The starting design is an antibody Fv that sits across a helix and neighboring loops of YdfQ, a thioredoxin-like protein from Bacillales. Every structure and binding outcome here is computed, not measured.

Target: MKKVHELTTIKMTEEFLQNHALSFLFVSRPDCSVCHAVLPKLRELLDKYPQIHLGHIDASKVEEVAEKFLIFTVPIMLLMIEGKEYIREDRFVRFDQLEEKLDQIYEMYTE

Starting design: VH: QVQLVQSGAEVKKPGASVKVSCKAFGYTFTSLMLHWVRQAPGQGLEWVGWITLYYGNTNYAQKFQGRVTMTRDTSISTAYMELSRLRSDDTAVYYCARLKLGYGLFDIWGQGTMVTVSS VL: DIQMTQSPSSVSASVGDRVTIACRASESIGDVLNWYQQRPGKAPQLLIYAADTLESGVPSRFSGSGSGTDFTLTINSLQPEDFATYYCQQQLGKYATFGGGTKLEIK

This is the structural model for those sequences.
Amino acid sequence: MKKVHELTTIKMTEEFLQNHALSFLFVSRPDCSVCHAVLPKLRELLDKYPQIHLGHIDASKVEEVAEKFLIFTVPIMLLMIEGKEYIREDRFVRFDQLEEKLDQIYEMYTE
Amino acid sequence: QVQLVQSGAEVKKPGASVKVSCKAFGYTFTSLMLHWVRQAPGQGLEWVGWITLYYGNTNYAQKFQGRVTMTRDTSISTAYMELSRLRSDDTAVYYCARLKLGYGLFDIWGQGTMVTVSS
Amino acid sequence: DIQMTQSPSSVSASVGDRVTIACRASESIGDVLNWYQQRPGKAPQLLIYAADTLESGVPSRFSGSGSGTDFTLTINSLQPEDFATYYCQQQLGKYATFGGGTKLEIK
Repeated sequence: MKKVHELTTIKMTEEFLQNHALSFLFVSRPDCSVCHAVLPKLRELLDKYPQIHLGHIDASKVEEVAEKFLIFTVPIMLLMIEGKEYIREDRFVRFDQLEEKLDQIYEMYTE
Repeated sequence: QVQLVQSGAEVKKPGASVKVSCKAFGYTFTSLMLHWVRQAPGQGLEWVGWITLYYGNTNYAQKFQGRVTMTRDTSISTAYMELSRLRSDDTAVYYCARLKLGYGLFDIWGQGTMVTVSS
Repeated sequence: DIQMTQSPSSVSASVGDRVTIACRASESIGDVLNWYQQRPGKAPQLLIYAADTLESGVPSRFSGSGSGTDFTLTINSLQPEDFATYYCQQQLGKYATFGGGTKLEIK
């Protein structure tokens, strides 16, 4: 299962993006049942991509993520490449489509 | 005591501008977005737009594009909404409301500012 | 933009009655639907969020249900303080929208 980095401040989030060229952010809240269902599936998918690092943000504790990433609802899933957003998925994510996007981007970046 | 306190009622003539203020208390002003929502007498709630308070990004309902400007002064924890070229159908109570991240909800509302536009 | 349609626009009811208010979204919003109560002359107050979760301090006679496009607010055993206007609202993306409101009046 893909390692989950807990990002408990906006500063930690910024450092995470600086330290990992391929960063995947998962933004959730504890009371979000969809978030609990999505995270295991996301971790399984991301195992395919060793250079993608998974960060988790609890939006109830790191409220600044709303403004920084323009987030209104959870879950939000963001692929960040060198600090810039390339993929954004919400609760309607289709994991087969996400996998196709990741395959294309990962091949281009890691070659 | 988390609250939003708005400026007082305004009476304006058509063609003028109005600037309503919304001051935040009891939380870090720049941590959450503010929205503006209006309500004409006897009518429903109408979303006007939002502003991000650290970076100052804005997004306005199409109906208000070109007439509304949202700003903030972070040094006094205060947001502003200015509506120009006022018409009589801009007569409404204007609310500021705080977005709570996660469900797109407004958990704290200002008390409202009545803006009356009459000739 | 996602349009929110509320029905009915008004309801007359007595203390003790059960009332159901409907809200329909023009496209699926999952369960990201919020309800507000607005008493005359007051700002709206959050009542229910995420379709069915009561805000802290809201009496258990209020309940919400639904997902996708169809949502309901139910008030069991109306009290005098429940006579108000109720709004549904969503902000799944960068635009927020409100339903037209349902005014609950004493019969």

Numbering is sequential along each chain. HC and LC mark the binder's heavy and light chains, and unprefixed residues belong to the target.

HC CDR-H1 and CDR-H2 meet the helix around E63 and E67, while CDR-H3 makes backbone hydrogen bonds with F72 and V74. Both chains pack around F72, and LC D31 forms a salt bridge with R91. Each trial alters the template, meaning the best design so far.

In trial 1, carrying HC K100G, the binder is predicted to improve on the starting design. The lysine sat near the positive R29, so its removal probably relieves repulsion. The glycine makes no lasting contact, but packing shifts nearby, bringing HC L99 against F72 and HC L101 against E63. This variant becomes the template.

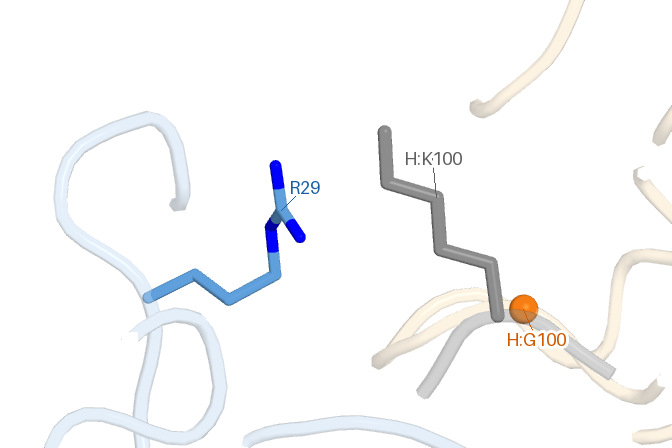
HC K100G beside R29, with the old side chain in gray, the new in orange and the target in blue. Dashes in these pictures mark polar contacts in a single prediction; some don't hold up in repeat predictions, and the text doesn't count them.

In trial 2, LC V32Y is strongly unfavorable for predicted binding. The valine rested against T73 and R91, and with tyrosine the complex cannot be placed reliably. The ring may be too large for this spot.

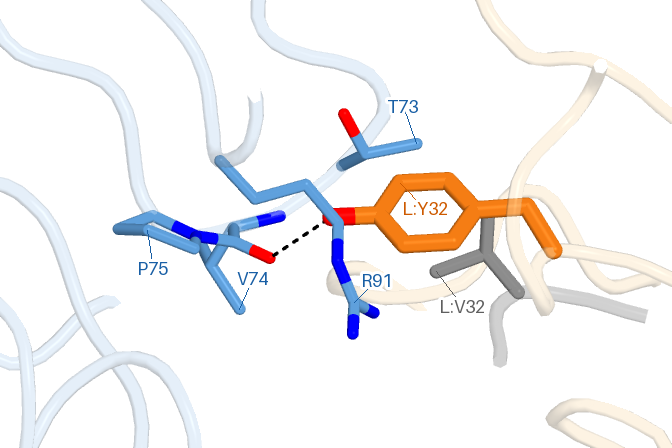
LC V32Y with T73, V74, P75 and R91.

The trial 3 variant, HC M33L/T52N with LC Q91G, is predicted to perform far worse than the template. HC M33 touched E67, L70 and F72, HC T52 touched E67, and LC Q91 touched F72. No dependable binding arrangement emerges, and the blame cannot be assigned to one substitution.

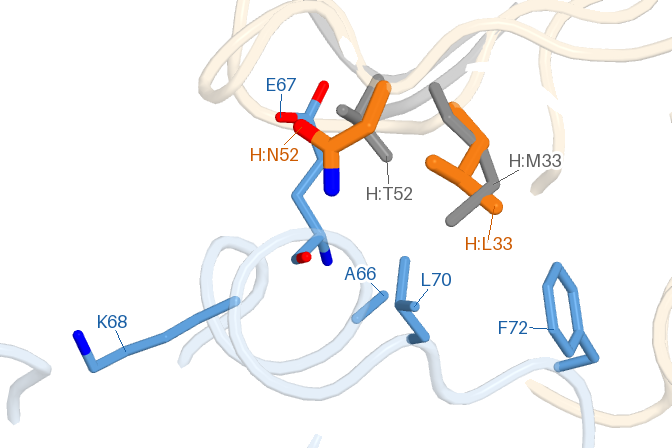
HC M33L/T52N laid onto the template's pose, near E67, L70 and F72.

The outcome of HC L32R, in trial 4, is a large gain in predicted binding. Leucine only grazed E67, whereas arginine forms a salt bridge with E63. A long, positive side chain appears well suited to this acidic helix, and it joins the template.

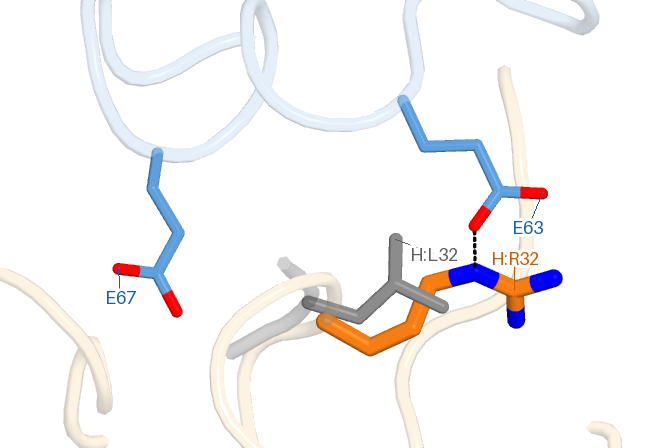
HC L32R with E63 and E67.

Carrying HC M33F/L101S and LC K94P, the trial 5 binder is impaired in modelled binding. The phenylalanine adds A66 to methionine's contacts, and the proline stays against F72. The serine trades packing on E63 for a hydrogen bond to the A59 backbone. Elsewhere, HC W50 leaves L70 and HC L99 leaves F72, which may contribute to the loss.

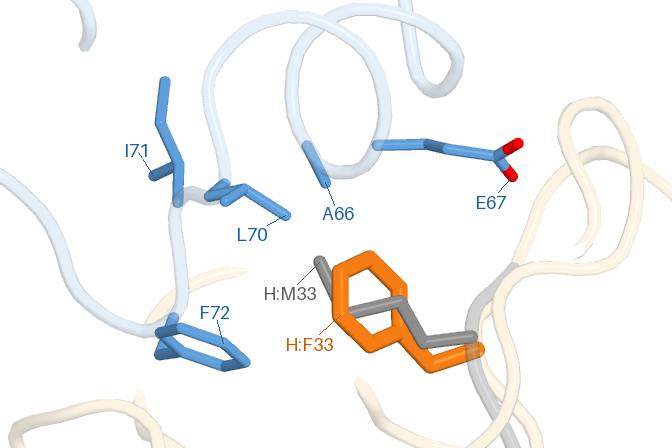
HC M33F among A66, E67, L70 and F72.

In trial 6, HC T52E/G102V/Y103L is strongly unfavorable for predicted binding, leaving the pose uncertain. The glutamate puts negative charge where threonine touched E67, the valine adds bulk where glycine bonded to the V74 backbone, and the leucine cannot supply tyrosine's hydrogen bond to the target's D31. Any of these could matter.

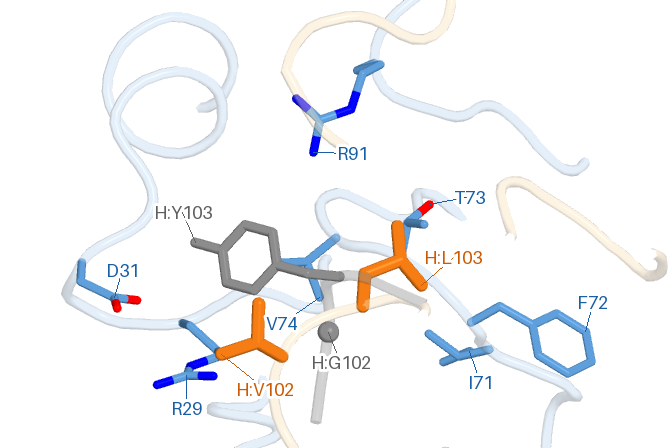
HC G102V/Y103L laid onto the template's pose, near target R29, D31 and V74.

In trial 7, HC L101R/G102Y with LC V32E is predicted to perform far worse than the template. The original residues met R29, E63, V74 and T73, but the new contacts cannot be trusted. Positive charge near R29, crowding beside V74 and lost nonpolar packing on T73 are all plausible causes.

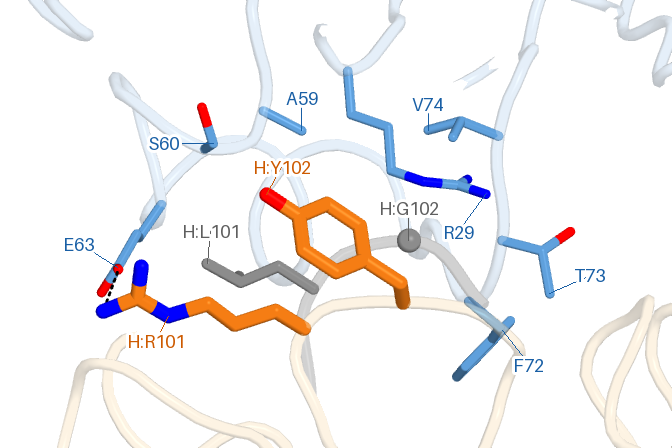
HC L101R/G102Y with R29, E63, F72 and V74.

The outcome of HC R32L/L53P with LC K94E, in trial 8, is a large loss of predicted binding. The E63 salt bridge disappears, and proline, which has no backbone NH, gives up a hydrogen bond to E67. The glutamate still lies against F72. Given trial 4, losing the arginine is the leading suspect.

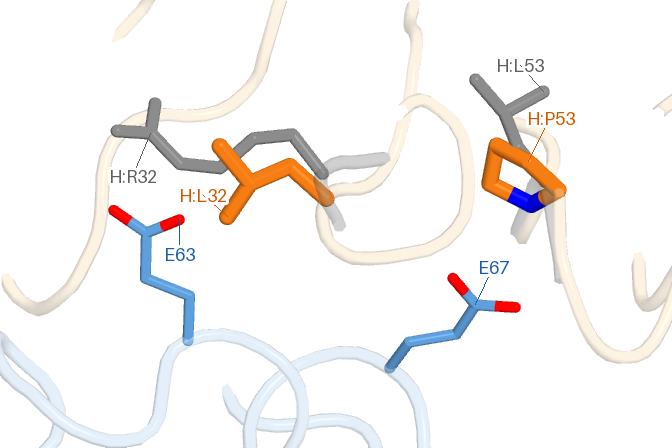
HC R32L/L53P with E63 and E67.

Carrying HC M33F alone, the trial 9 binder is predicted to bind less well than the template. The ring keeps E67, L70 and F72 and adds A66, but hydrogen bonds vanish between HC Y103 and target D31 and between LC L92 and T73. Despite new bonds to E67, accommodating the ring may disturb the wider fit in this template.

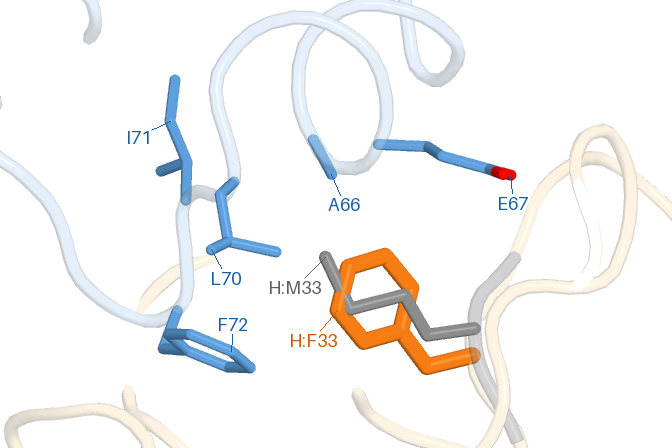
HC M33F with A66, E67, L70, I71 and F72.

In trial 10, HC M33F/L53P/Y54R is favorable for predicted binding. The phenylalanine again reaches A66. The proline loses its position's backbone bond to E67, while HC R54 keeps one and HC R32 gains one. Since HC M33F alone hurt, its companions seem to compensate, perhaps by reshaping the loop or adding positive charge near the acidic helix. All three enter the template.

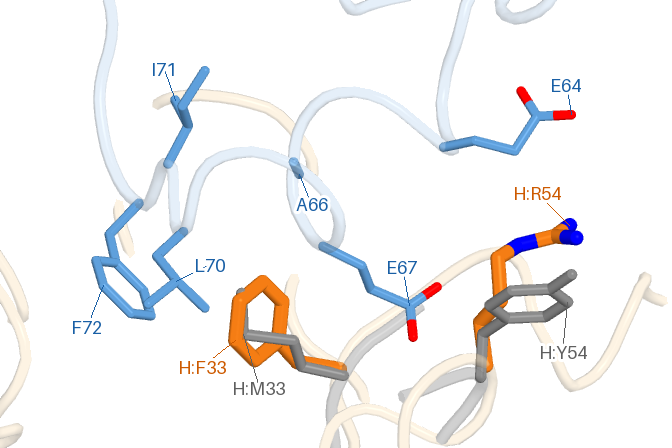
HC M33F/Y54R with E64, A66, E67, L70 and F72.

The trial 11 variant, HC S31T/L101S/F106Y, performs on par with the template in prediction. The threonine loses a hydrogen bond to E63, the serine only skims leucine's partners R29 and E63, and HC position 106 has no stable contact either way. LC L92 regains its bond to T73, but the contacts do not fully explain the tolerance. The template stays.

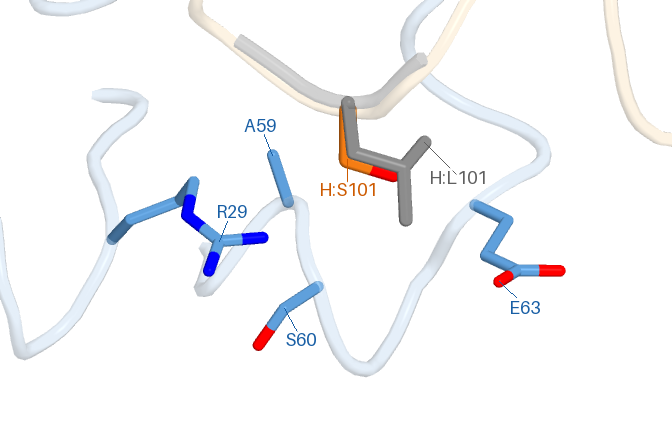
HC L101S with R29, A59, S60 and E63.

The outcome of HC G102L, in trial 12, is a large loss of predicted binding. Leucine keeps the backbone bond to V74 and adds packing against R29, A59, T73 and V74. However, neighboring HC Y103 loses both R29 and target D31, suggesting that the new bulk displaces more valuable contacts.

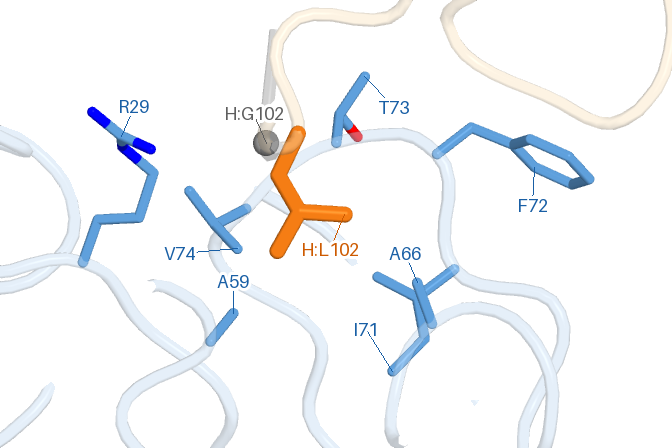
HC G102L with R29, A59, T73 and V74.

Carrying LC K94P, the trial 13 binder is essentially unchanged in modelled binding. Proline rests against F72 as lysine did, so this contact probably needs no charge. The substitution is not kept.

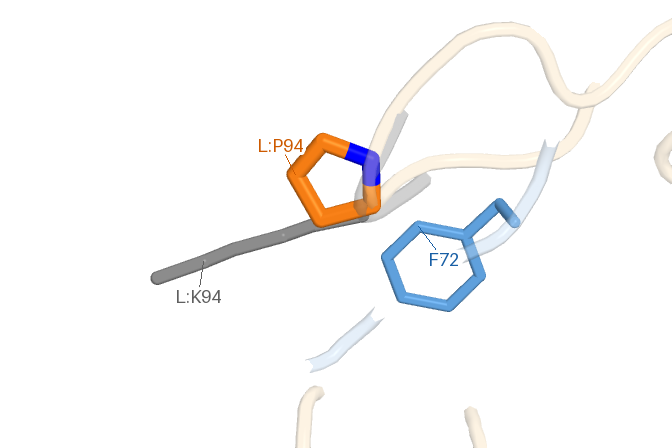
LC K94P beside F72.

In trial 14, HC L34I is neutral for predicted binding. Neither of these similar hydrophobic residues makes a persistent target contact, and the template stands.

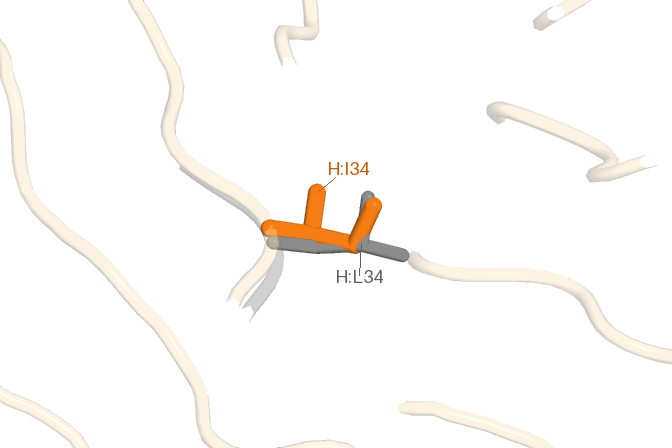
HC L34I, with no target residue close enough to draw.

The trial 15 variant, LC S28Q/Q91Y/L92F, is predicted to perform far worse than the template. LC position 28 still only brushes the target's F92, and the tyrosine retains contact with F72. The new phenylalanine, however, loses leucine's packing against target F92. Two adjacent rings may fit poorly in CDR-L3, though neither is tested alone.

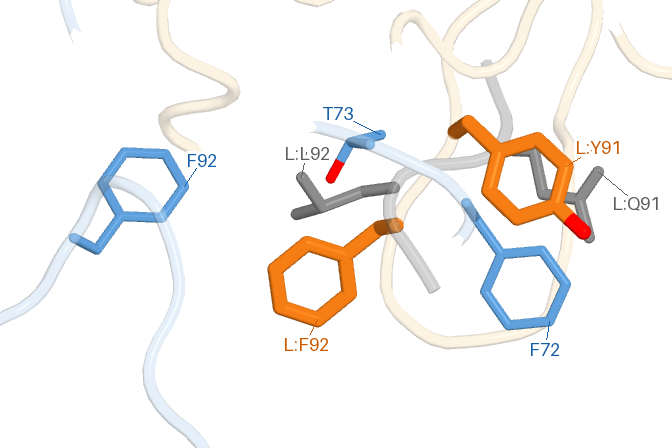
LC Q91Y/L92F with target F72, T73 and F92.

The outcome of HC R32K/R54G/G102S, in trial 16, is a large loss of predicted binding. The lysine preserves the E63 salt bridge but not the backbone bond to E67, while HC G54 keeps its own. The serine loses the V74 bond, and HC L101 and HC Y103 both let go of R29. Even a small side chain at HC position 102 may unsettle the loop, although the other substitutions could contribute.

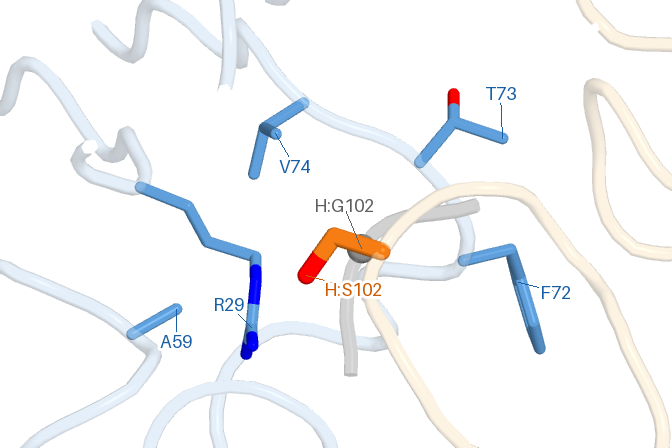
HC G102S with R29, F72, T73 and V74.

Carrying HC R32H, the trial 17 binder is impaired in predicted binding. The backbone bond to E67 survives, but E63 loses both the salt bridge and its hydrogen bond from HC S31. Histidine is shorter than arginine and mostly neutral, which likely explains the drop.

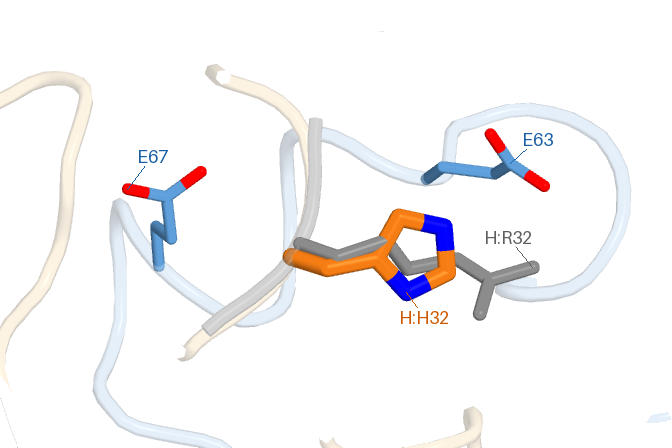
HC R32H with E63 and E67.

In trial 18, HC L101D is unfavorable for predicted binding. Leucine offered a backbone bond to R29 and packing against E63. Aspartate instead forms a salt bridge with R29 but sits close to the negative E63, and that repulsion may outweigh the gain.

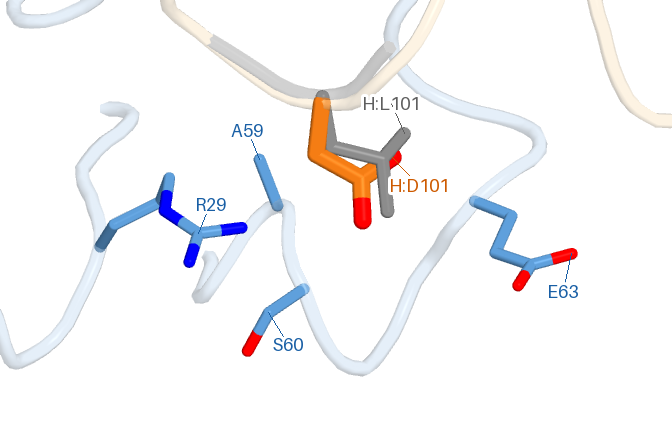
HC L101D with R29, A59, S60 and E63.

The best design overall comes from trial 10. It carries HC L32R/M33F/L53P/Y54R/K100G and is predicted to bind far better than the start, with a confidently modelled interface.

Final design: VH: QVQLVQSGAEVKKPGASVKVSCKAFGYTFTSRFLHWVRQAPGQGLEWVGWITPRYGNTNYAQKFQGRVTMTRDTSISTAYMELSRLRSDDTAVYYCARLGLGYGLFDIWGQGTMVTVSS VL: DIQMTQSPSSVSASVGDRVTIACRASESIGDVLNWYQQRPGKAPQLLIYAADTLESGVPSRFSGSGSGTDFTLTINSLQPEDFATYYCQQQLGKYATFGGGTKLEIK

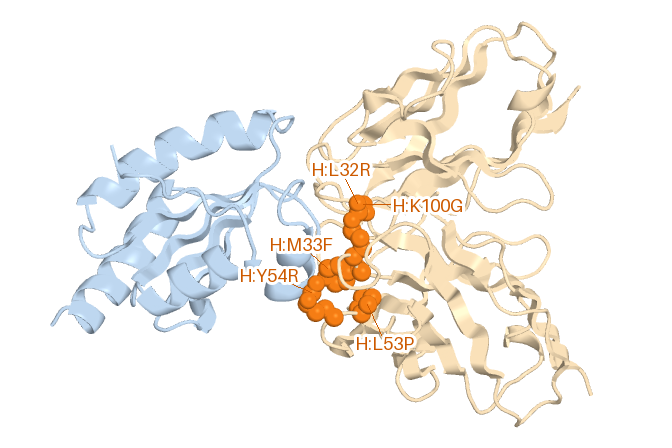
The final complex, with the target in pale blue, the binder in pale orange and the changed side chains as orange spheres.

The predictions favor a binder that matches this target's local charges. That means arginine at HC 32 to pair with E63, backbone hydrogen bonds to E67, and glycine rather than lysine at HC 100, near R29. HC 101 lies between opposite charges, where leucine works and aspartate does worse.

They also favor enclosing F72 with HC F33, W50 and L99 and LC Q91, though the phenylalanine comes out ahead only alongside HC P53 and R54. LC 94 accepts lysine or proline. CDR-H3 does best with glycine at HC 102, bonded to V74, and tyrosine at HC 103, reaching target R29 and D31. Every variant replacing that glycine fares far worse. On the light chain, the predictions support keeping aliphatic LC V32 and L92 and avoiding tyrosine at LC 32 or paired aromatic rings at LC 91 and 92.